Biochemist: The target is a chemosensory protein from Blattodea, possibly one domain of it: MQLAICFCLLLVVWVRGEKELLKRYEYLNLDSILKNPRSLNNYINCVLGRGVCTPQGLDLKDNIPLALRTSCTDCSELQKKFIRKSSKFIITHRPEDWELIVQKYDPKGVYREGFYKFLDSD

The starting binder is a 69-residue minibinder: SLPMILGALKERKAYLQREKDKTDAALDKAEGDGDKDAQRKGYAKYDEVLEQQLLTQFLMDLTREAMAQ

Folding the sequences together gives this model.
């Protein structure tokens, strides 16, 4: 009985440690893409219809309309964190590309205020 | 051992840099040729190599942290 409790506690520590490592890895992975001009340019061009799409680029492109229109209300907390980080990065470092993306997916600006409030909320 | 693991990770890091350089060259060629299929394959490979470089560096950092304890 005491040994089984010890094993369960060790398993919980292992699972929690893996979750922390996975979160650290996923956050660094997004950062490496954003800071790589060739990769970022290709994703932006895919989304804008100006270049080839990888499978990952197609997934991104397919999800932009929903995230923009809903201000990410259906997103998981991890998805919200990633979308905020990527959007703020593009707004800051690629503002002309950001405006082209918004013009393509929200040409009348109907969702702009709600989406920007989402970006500014933690 | 942790030093042997770190050494293997350093060799993989060097290998992955050579793979990235090859992929950059292949993309330069595909873009110059206007070959959309080669571009698509090249960008998919580029992102795979980038992810493997990140994972390798992440594991190197963890190994060094463990060796420092």
């Amino acid at each position: 009985m005491q040994l089984a409790i010890c094993f369960c506690l060790l398993l919980v520590v292992w699972v929690r440690g893996e979750k922390e490592l996975l979160k650290r890895y996923e956050y660094l992975n997004l950062d490496s893409i954003l800071k790589n001009p060739r990769s970022l340019n290709n994703y932006i061009n895919c989304v804008l219809g100006r270049g080839v799409c990888t499978p990952q680029g197609l997934d991104l492109k397919d999800n932009i309309p929903l995230a923009l229109r809903t201000s990410c209300t259906d997103c998981s907390e991890l998805q919200k964190k990633f979308i905020r980080k990527s959007s703020k990065f593009i707004i800051t470092h690629r503002p002309e590309d950001w405006e082209l993306i918004v013009q393509k997916y929200d040409p009348k600006g109907v969702y702009r205020e709600g989406f920007y409030k989402f970006l500014d909320s933690d | 051992s942790l030093p042997m693991i770190l050494g293997a990770l350093k060799e993989r890091k060097a290998y992955l840099q050579r793979e990235k350089d090859k992929t950059d060259a292949a993309l330069d060629k595909a873009e110059g040729d206007g070959d959309k299929d080669a571009q698509r394959k090249g960008y998919a490979k580029y992102d795979e190599v980038l992810e493997q470089q990140l994972l390798t560096q992440f594991l190197m950092d963890l190994t060094r942290e463990a060796m420092a304890q």

Where do they meet?

Structural biologist: The binder's first helix surrounds target R38 with D24, L27, D28 and E31. Its second runs from target V52, past N42, S39 and N36, to a patch formed by L21, R24, Y25 and L28. All structures and effects on binding here are computed predictions, not measurements.

Biochemist: How would binding shift if the binder took on A44H and Y46R?

Structural biologist: It would probably weaken sharply, with no reliable pose predicted. Binder A44 only grazes target T54, but Y46 hydrogen-bonds to target N36 and lies against R38 and S39. An arginine there might repel R38, though either substitution could be responsible.

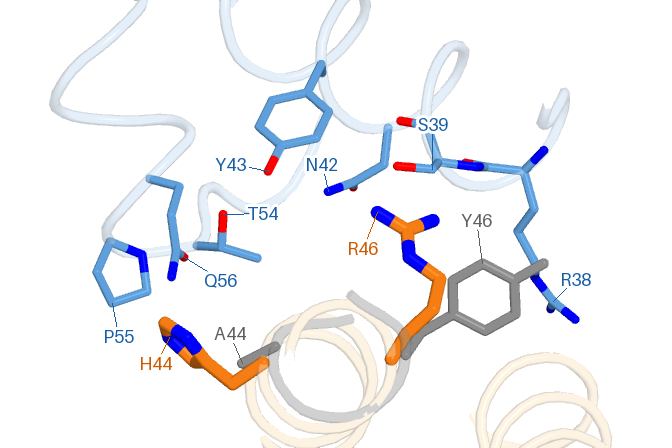
Y46R and A44H, overlaid on the earlier pose near target R38, S39 and T54, with old side chains gray, new ones orange and target residues blue. Only one of the repeated predictions is pictured each time, with dashes for its possible hydrogen bonds; the text goes by what most predictions agree on, which may be fewer bonds.

Biochemist: Good or bad for binding: Q39Y with F58M?

Structural biologist: Very bad, by prediction. Binder Q39 touches target V52, and F58 covers target L21, R24, Y25 and L28. Both ends of the interface change, and without a dependable pose I can't separate the effects.

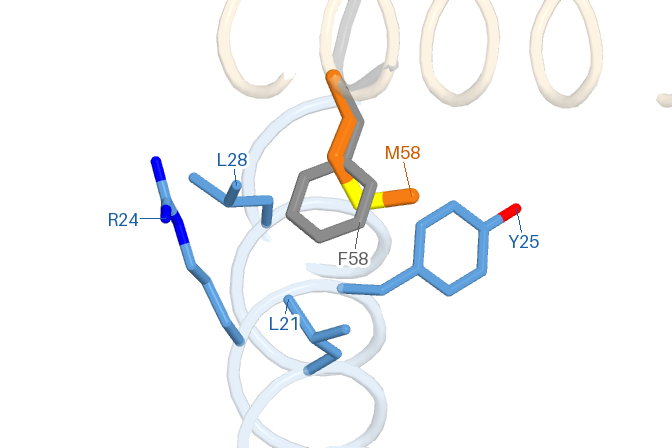
F58M overlaid on the earlier pose, beside target L21, R24, Y25 and L28.

Biochemist: What's the likely effect of Y46A with L62I?

Structural biologist: Likely a loss in binding. Binder I62 still touches target L21, but A46 makes none of the tyrosine's contacts. Binder D47 also loses its hydrogen bond to target S39, while L50 picks up target S32. I suspect alanine is too short.

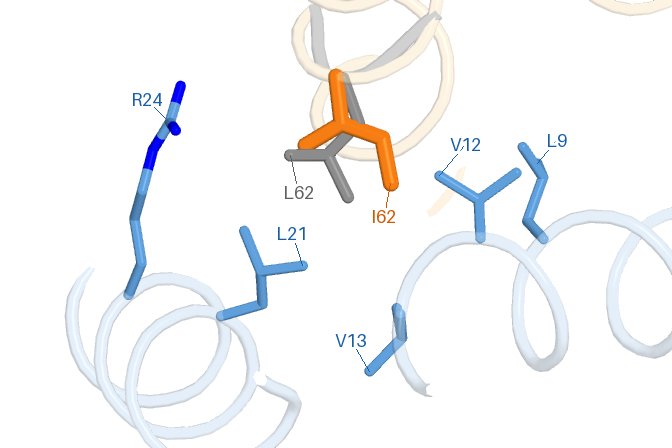
L62I near target L21 and R24, with the old binder overlaid on the new pose.

Biochemist: If D28G were the only difference from the running best, would binding remain the same?

Structural biologist: No, it is predicted to decrease. The salt bridge to target R38 disappears, as does binder D24's backbone hydrogen bond with that arginine. Glycine removes a complementary charge and may also loosen the helix.

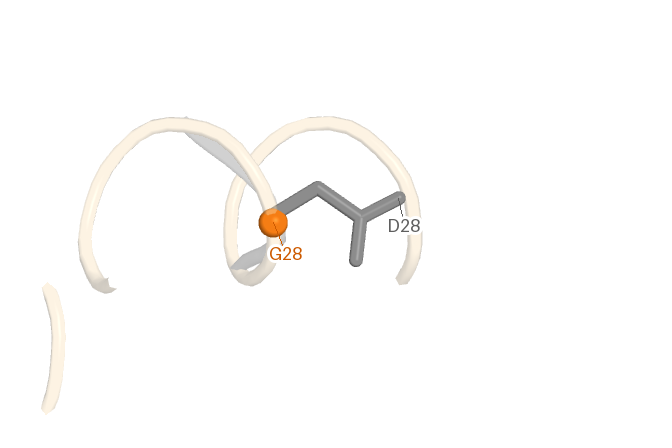
D28G, with the old binder overlaid on the new pose and no target residue close enough to draw.

Biochemist: Claim: the Y43F, L54I variant and the running best bind about equally. True or false?

Structural biologist: False; the variant is predicted to bind worse. Binder F43 keeps target N42 but loses R38 and V52, while I54 trades target L28 for S32. Binder Q39 also leaves target V52, and E51 loses its hydrogen bond to target Y25. Either the missing hydroxyl or the altered branching could be behind this.

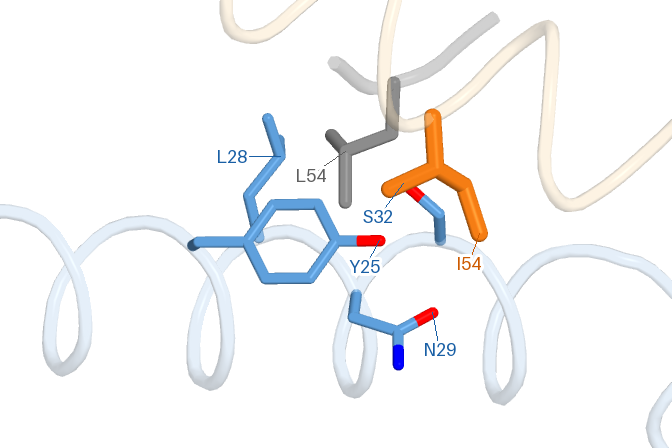
L54I beside target Y25, L28, N29 and S32.

Biochemist: Sort Q39H with L62I: stronger binder, weaker binder, or no change.

Structural biologist: A much weaker binder, computationally, with no trustworthy pose. The original residues touch target V52 and L21, respectively. Both designs that put a ring at binder position 39 fare badly, but each carries a second substitution.

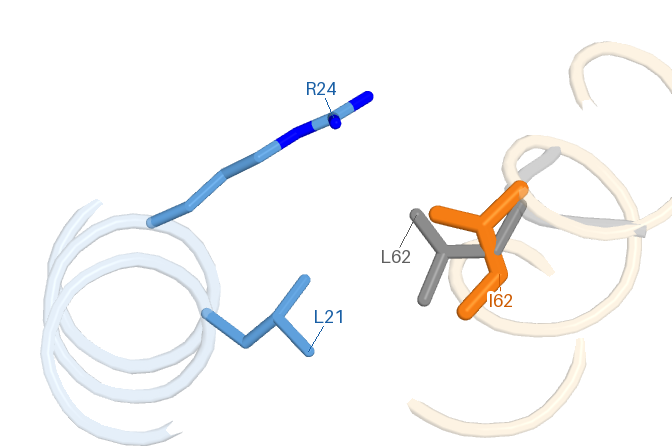
L62I overlaid on the earlier pose, beside target L21 and R24.

Biochemist: How would binding shift with L27F and F58L?

Structural biologist: It would likely weaken greatly, and no convincing complex emerges. Binder L27 rests against target R38, where a ring may fit poorly, while F58L shrinks the side chain over target L21 and Y25. This pair can't tell us which matters.

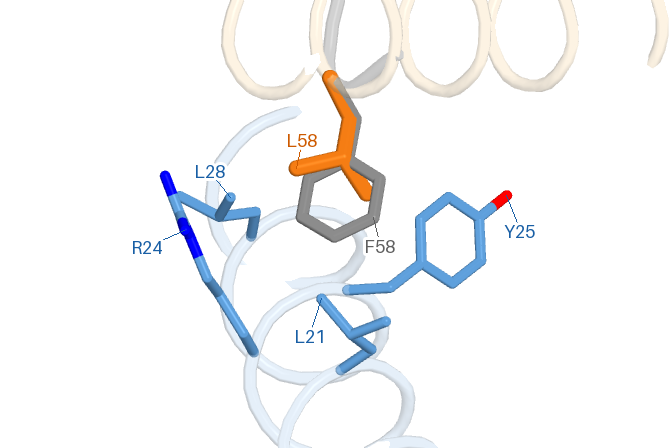
F58L overlaid on the earlier pose, beside target L21, R24, Y25 and L28.

Biochemist: Good or bad for binding: D47N with L54S?

Structural biologist: Good, the prediction says, and this becomes the running best. Binder N47 keeps the hydrogen bond to target S39, though not the contacts with target Y43. Binder S54 gives up target Y25 and L28, stays against N29 and hydrogen-bonds to S32. Binder E51's bond to target Y25 goes too. A smaller residue at 54 may help, or the loss of charge at 47.

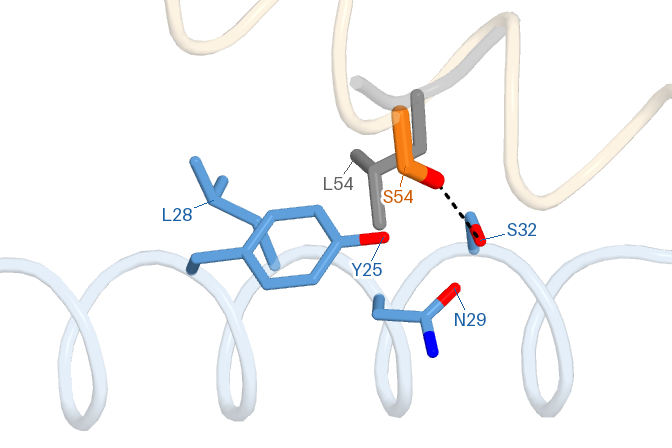
L54S beside target Y25, L28, N29 and S32.

Biochemist: What's the likely effect of L27Q?

Structural biologist: Likely a large loss in binding; the pose becomes uncertain. Binder L27 lies against target R38, and arginine has a hydrocarbon stem beneath its charged tip. Polar glutamine presumably covers that stem less well.

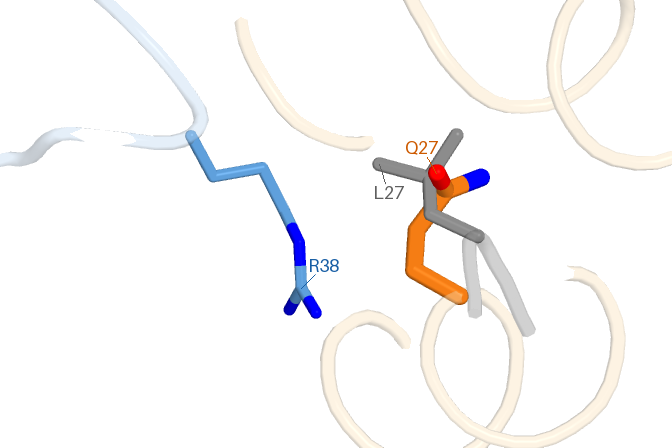
L27Q beside target R38.

Biochemist: If Y46L were the only difference, would binding remain the same?

Structural biologist: No, it is predicted to increase, so Y46L is carried forward. Leucine gives up target N36, hydrogen bond included, but still packs against R38 and S39. Binder S54 gains a hydrogen bond to the backbone of target L28. A compact nonpolar side chain may let the helix settle better.

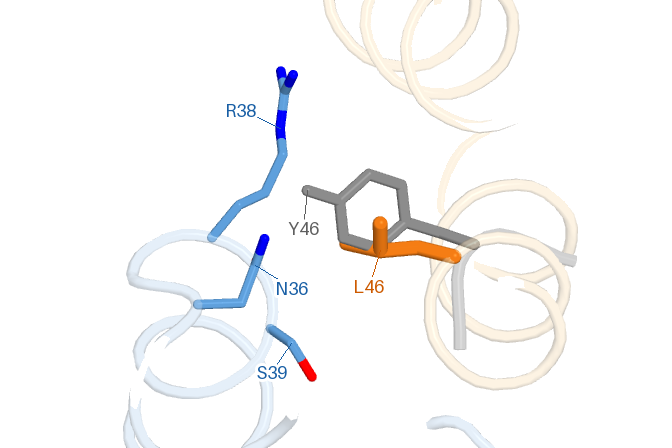
Y46L beside target N36, R38 and S39.

Biochemist: Claim: adding S54V and F58L leaves binding about equal. True or false?

Structural biologist: False; the variant is predicted to bind better and becomes the running best. Binder V54 exchanges serine's hydrogen bonds for packing against target Y25, L28 and N29. Binder L58 keeps target L21, R24 and Y25 but releases L28, and binder E51 now touches target N29. The two nonpolar residues may share this patch well. Evidently F58L can be accommodated, despite its earlier showing with L27F.

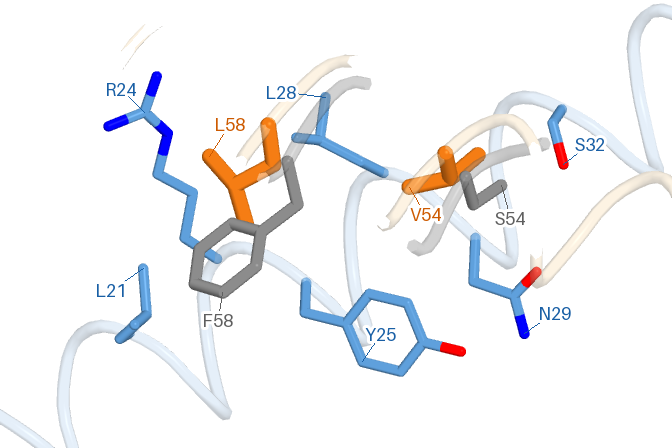
S54V and F58L beside target L21, R24, Y25, L28, N29 and S32.

Biochemist: Which bin for L27Y: stronger, weaker, or no change?

Structural biologist: Far weaker, by prediction, with no settled pose. This substitution alone replaces the leucine against target R38. Since glutamine also fares badly, the position probably needs both leucine's shape and its nonpolar character.

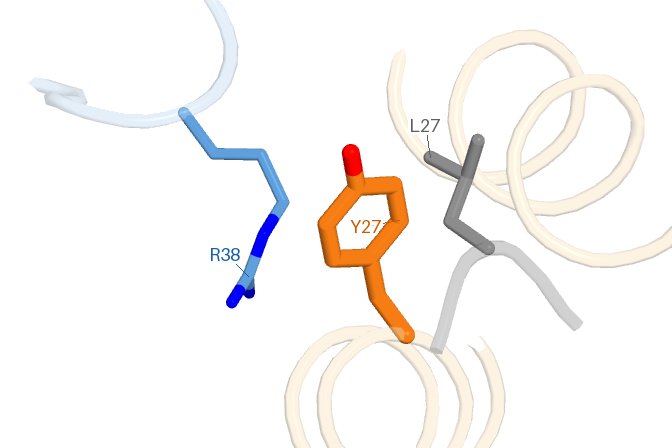
L27Y beside target R38.

Biochemist: How would binding shift with L46G and L50F?

Structural biologist: It would probably weaken a great deal. Binder F50 reaches target S32 and I33 as well as N36, but G46 no longer holds target R38 or S39. Binder R40 loses a hydrogen bond to the backbone of target C53, and binder E51 and L62 leave target N29 and L21. Losses that far apart suggest the whole helix is disturbed, by either substitution or both.

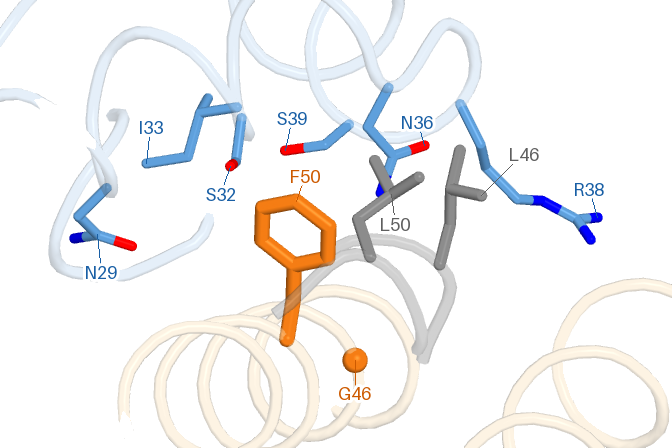
L46G and L50F near target S32, I33, N36, R38 and S39.

Biochemist: Good or bad for binding: Y43F with V54I?

Structural biologist: Bad, as modelled, though the contacts hardly explain it. Binder F43 keeps target R38, N42 and V52, and I54 adds target S32. Binder N47 gains packing against target Y43, while L55 loses target Y25. Phenylalanine at 43 and isoleucine at 54 again appear together, so neither can be singled out.

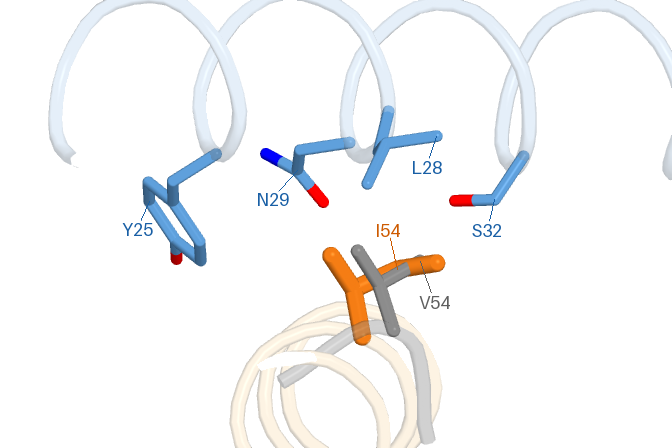
V54I beside target Y25, L28, N29 and S32.

Biochemist: What's the likely effect of L27F with K36R?

Structural biologist: Likely a large loss in binding. Binder F27 still touches target R38 and R36 still touches target V52, but binder D24 loses its backbone hydrogen bond with R38. That seems little for such a drop; given L27Y, I suspect the ring.

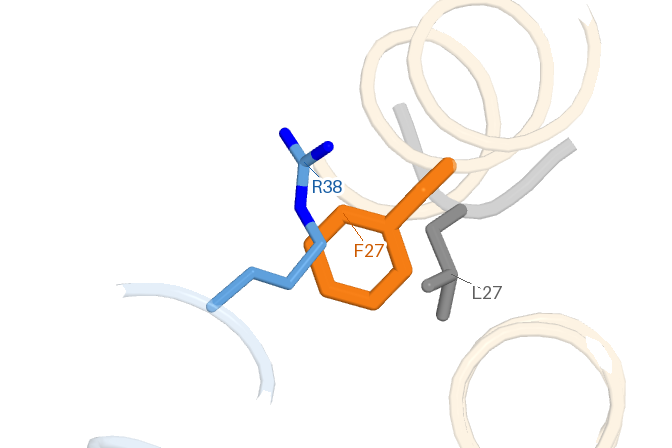
L27F beside target R38.

Biochemist: If R40V and L46D were the only differences, would binding remain the same?

Structural biologist: No, it is expected to decrease. Binder V40 touches target V52 instead of hydrogen-bonding to the C53 backbone. Binder D46 hydrogen-bonds to target S39 but stops packing against R38. Meanwhile binder N47 loses its own bond to S39, and E51 leaves target N29. The new bond may simply displace an old one, at the cost of nonpolar contact.

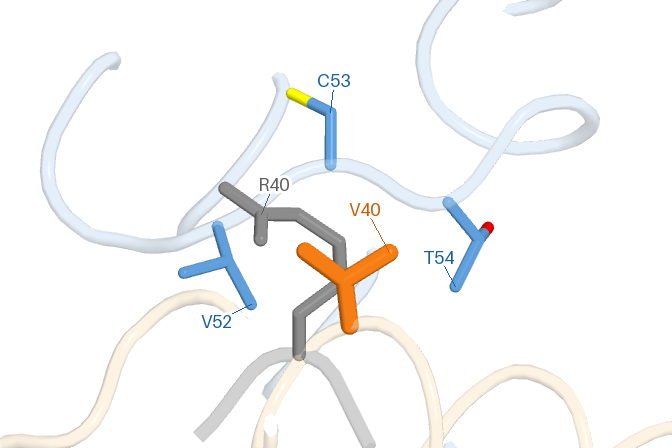
R40V beside target V52, C53 and T54.

Biochemist: Claim: the K20E, L58F variant and the running best bind about equally. True or false?

Structural biologist: False; the variant is predicted to bind worse. Binder K20 only brushes target N36, whereas E20 hydrogen-bonds to it. But binder F58 keeps only target L21 and Y25, losing R24, and binder E51 leaves target N29. The ring may fit less well beside V54, although K20E could contribute.

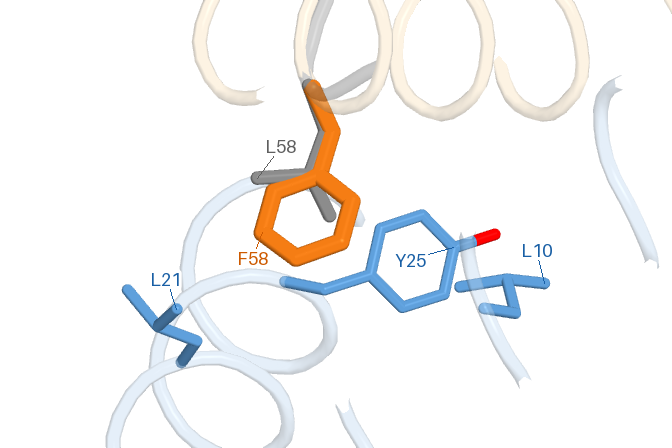
L58F near target L10, L21 and Y25, with the old binder overlaid on the new pose.

Biochemist: Which design comes out best overall?

Structural biologist: The one carrying Y46L, D47N, L54V and F58L, predicted to bind far better than the start, with a confidently modelled interface: SLPMILGALKERKAYLQREKDKTDAALDKAEGDGDKDAQRKGYAKLNEVLEQQVLTQLLMDLTREAMAQ

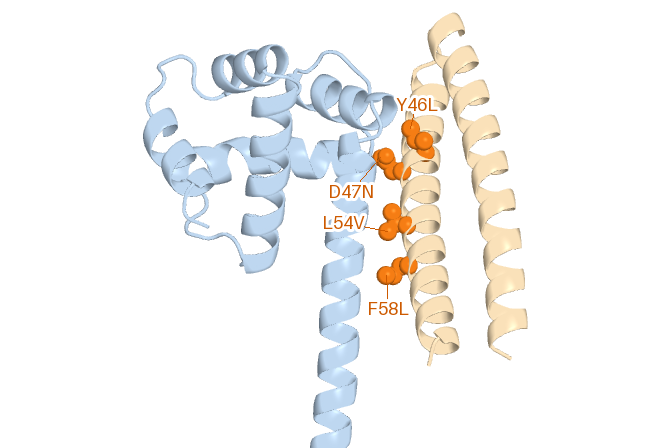
The whole final complex, with the target pale blue, the binder pale orange and side chains that differ from the start as orange spheres.

Biochemist: So what does this target want from a binder?

Structural biologist: The predictions favor surrounding target R38 with acidic binder residues, D24, D28 and E31, and with leucines at 27 and 46. Single substitutions support D28, L27 and L46 directly.

Evidence elsewhere comes from pairs and is less certain. The favored binder keeps Y43 against target R38, N42 and V52, Q39 against V52, and R40 hydrogen-bonded to the C53 backbone. Its N47 offers a neutral amide to target S39 and Y43. Modest nonpolar side chains, L50, V54, L55, L58 and L62, cover the stretch from target N36 to L21.

The predictions argue against glutamine or aromatic rings at binder position 27 and glycine at 28. More tentatively, they disfavor tiny or charged residues at 46, rings at 39, and F43 combined with I54. Fit appears to matter more here than extra bulk or an added hydrogen bond.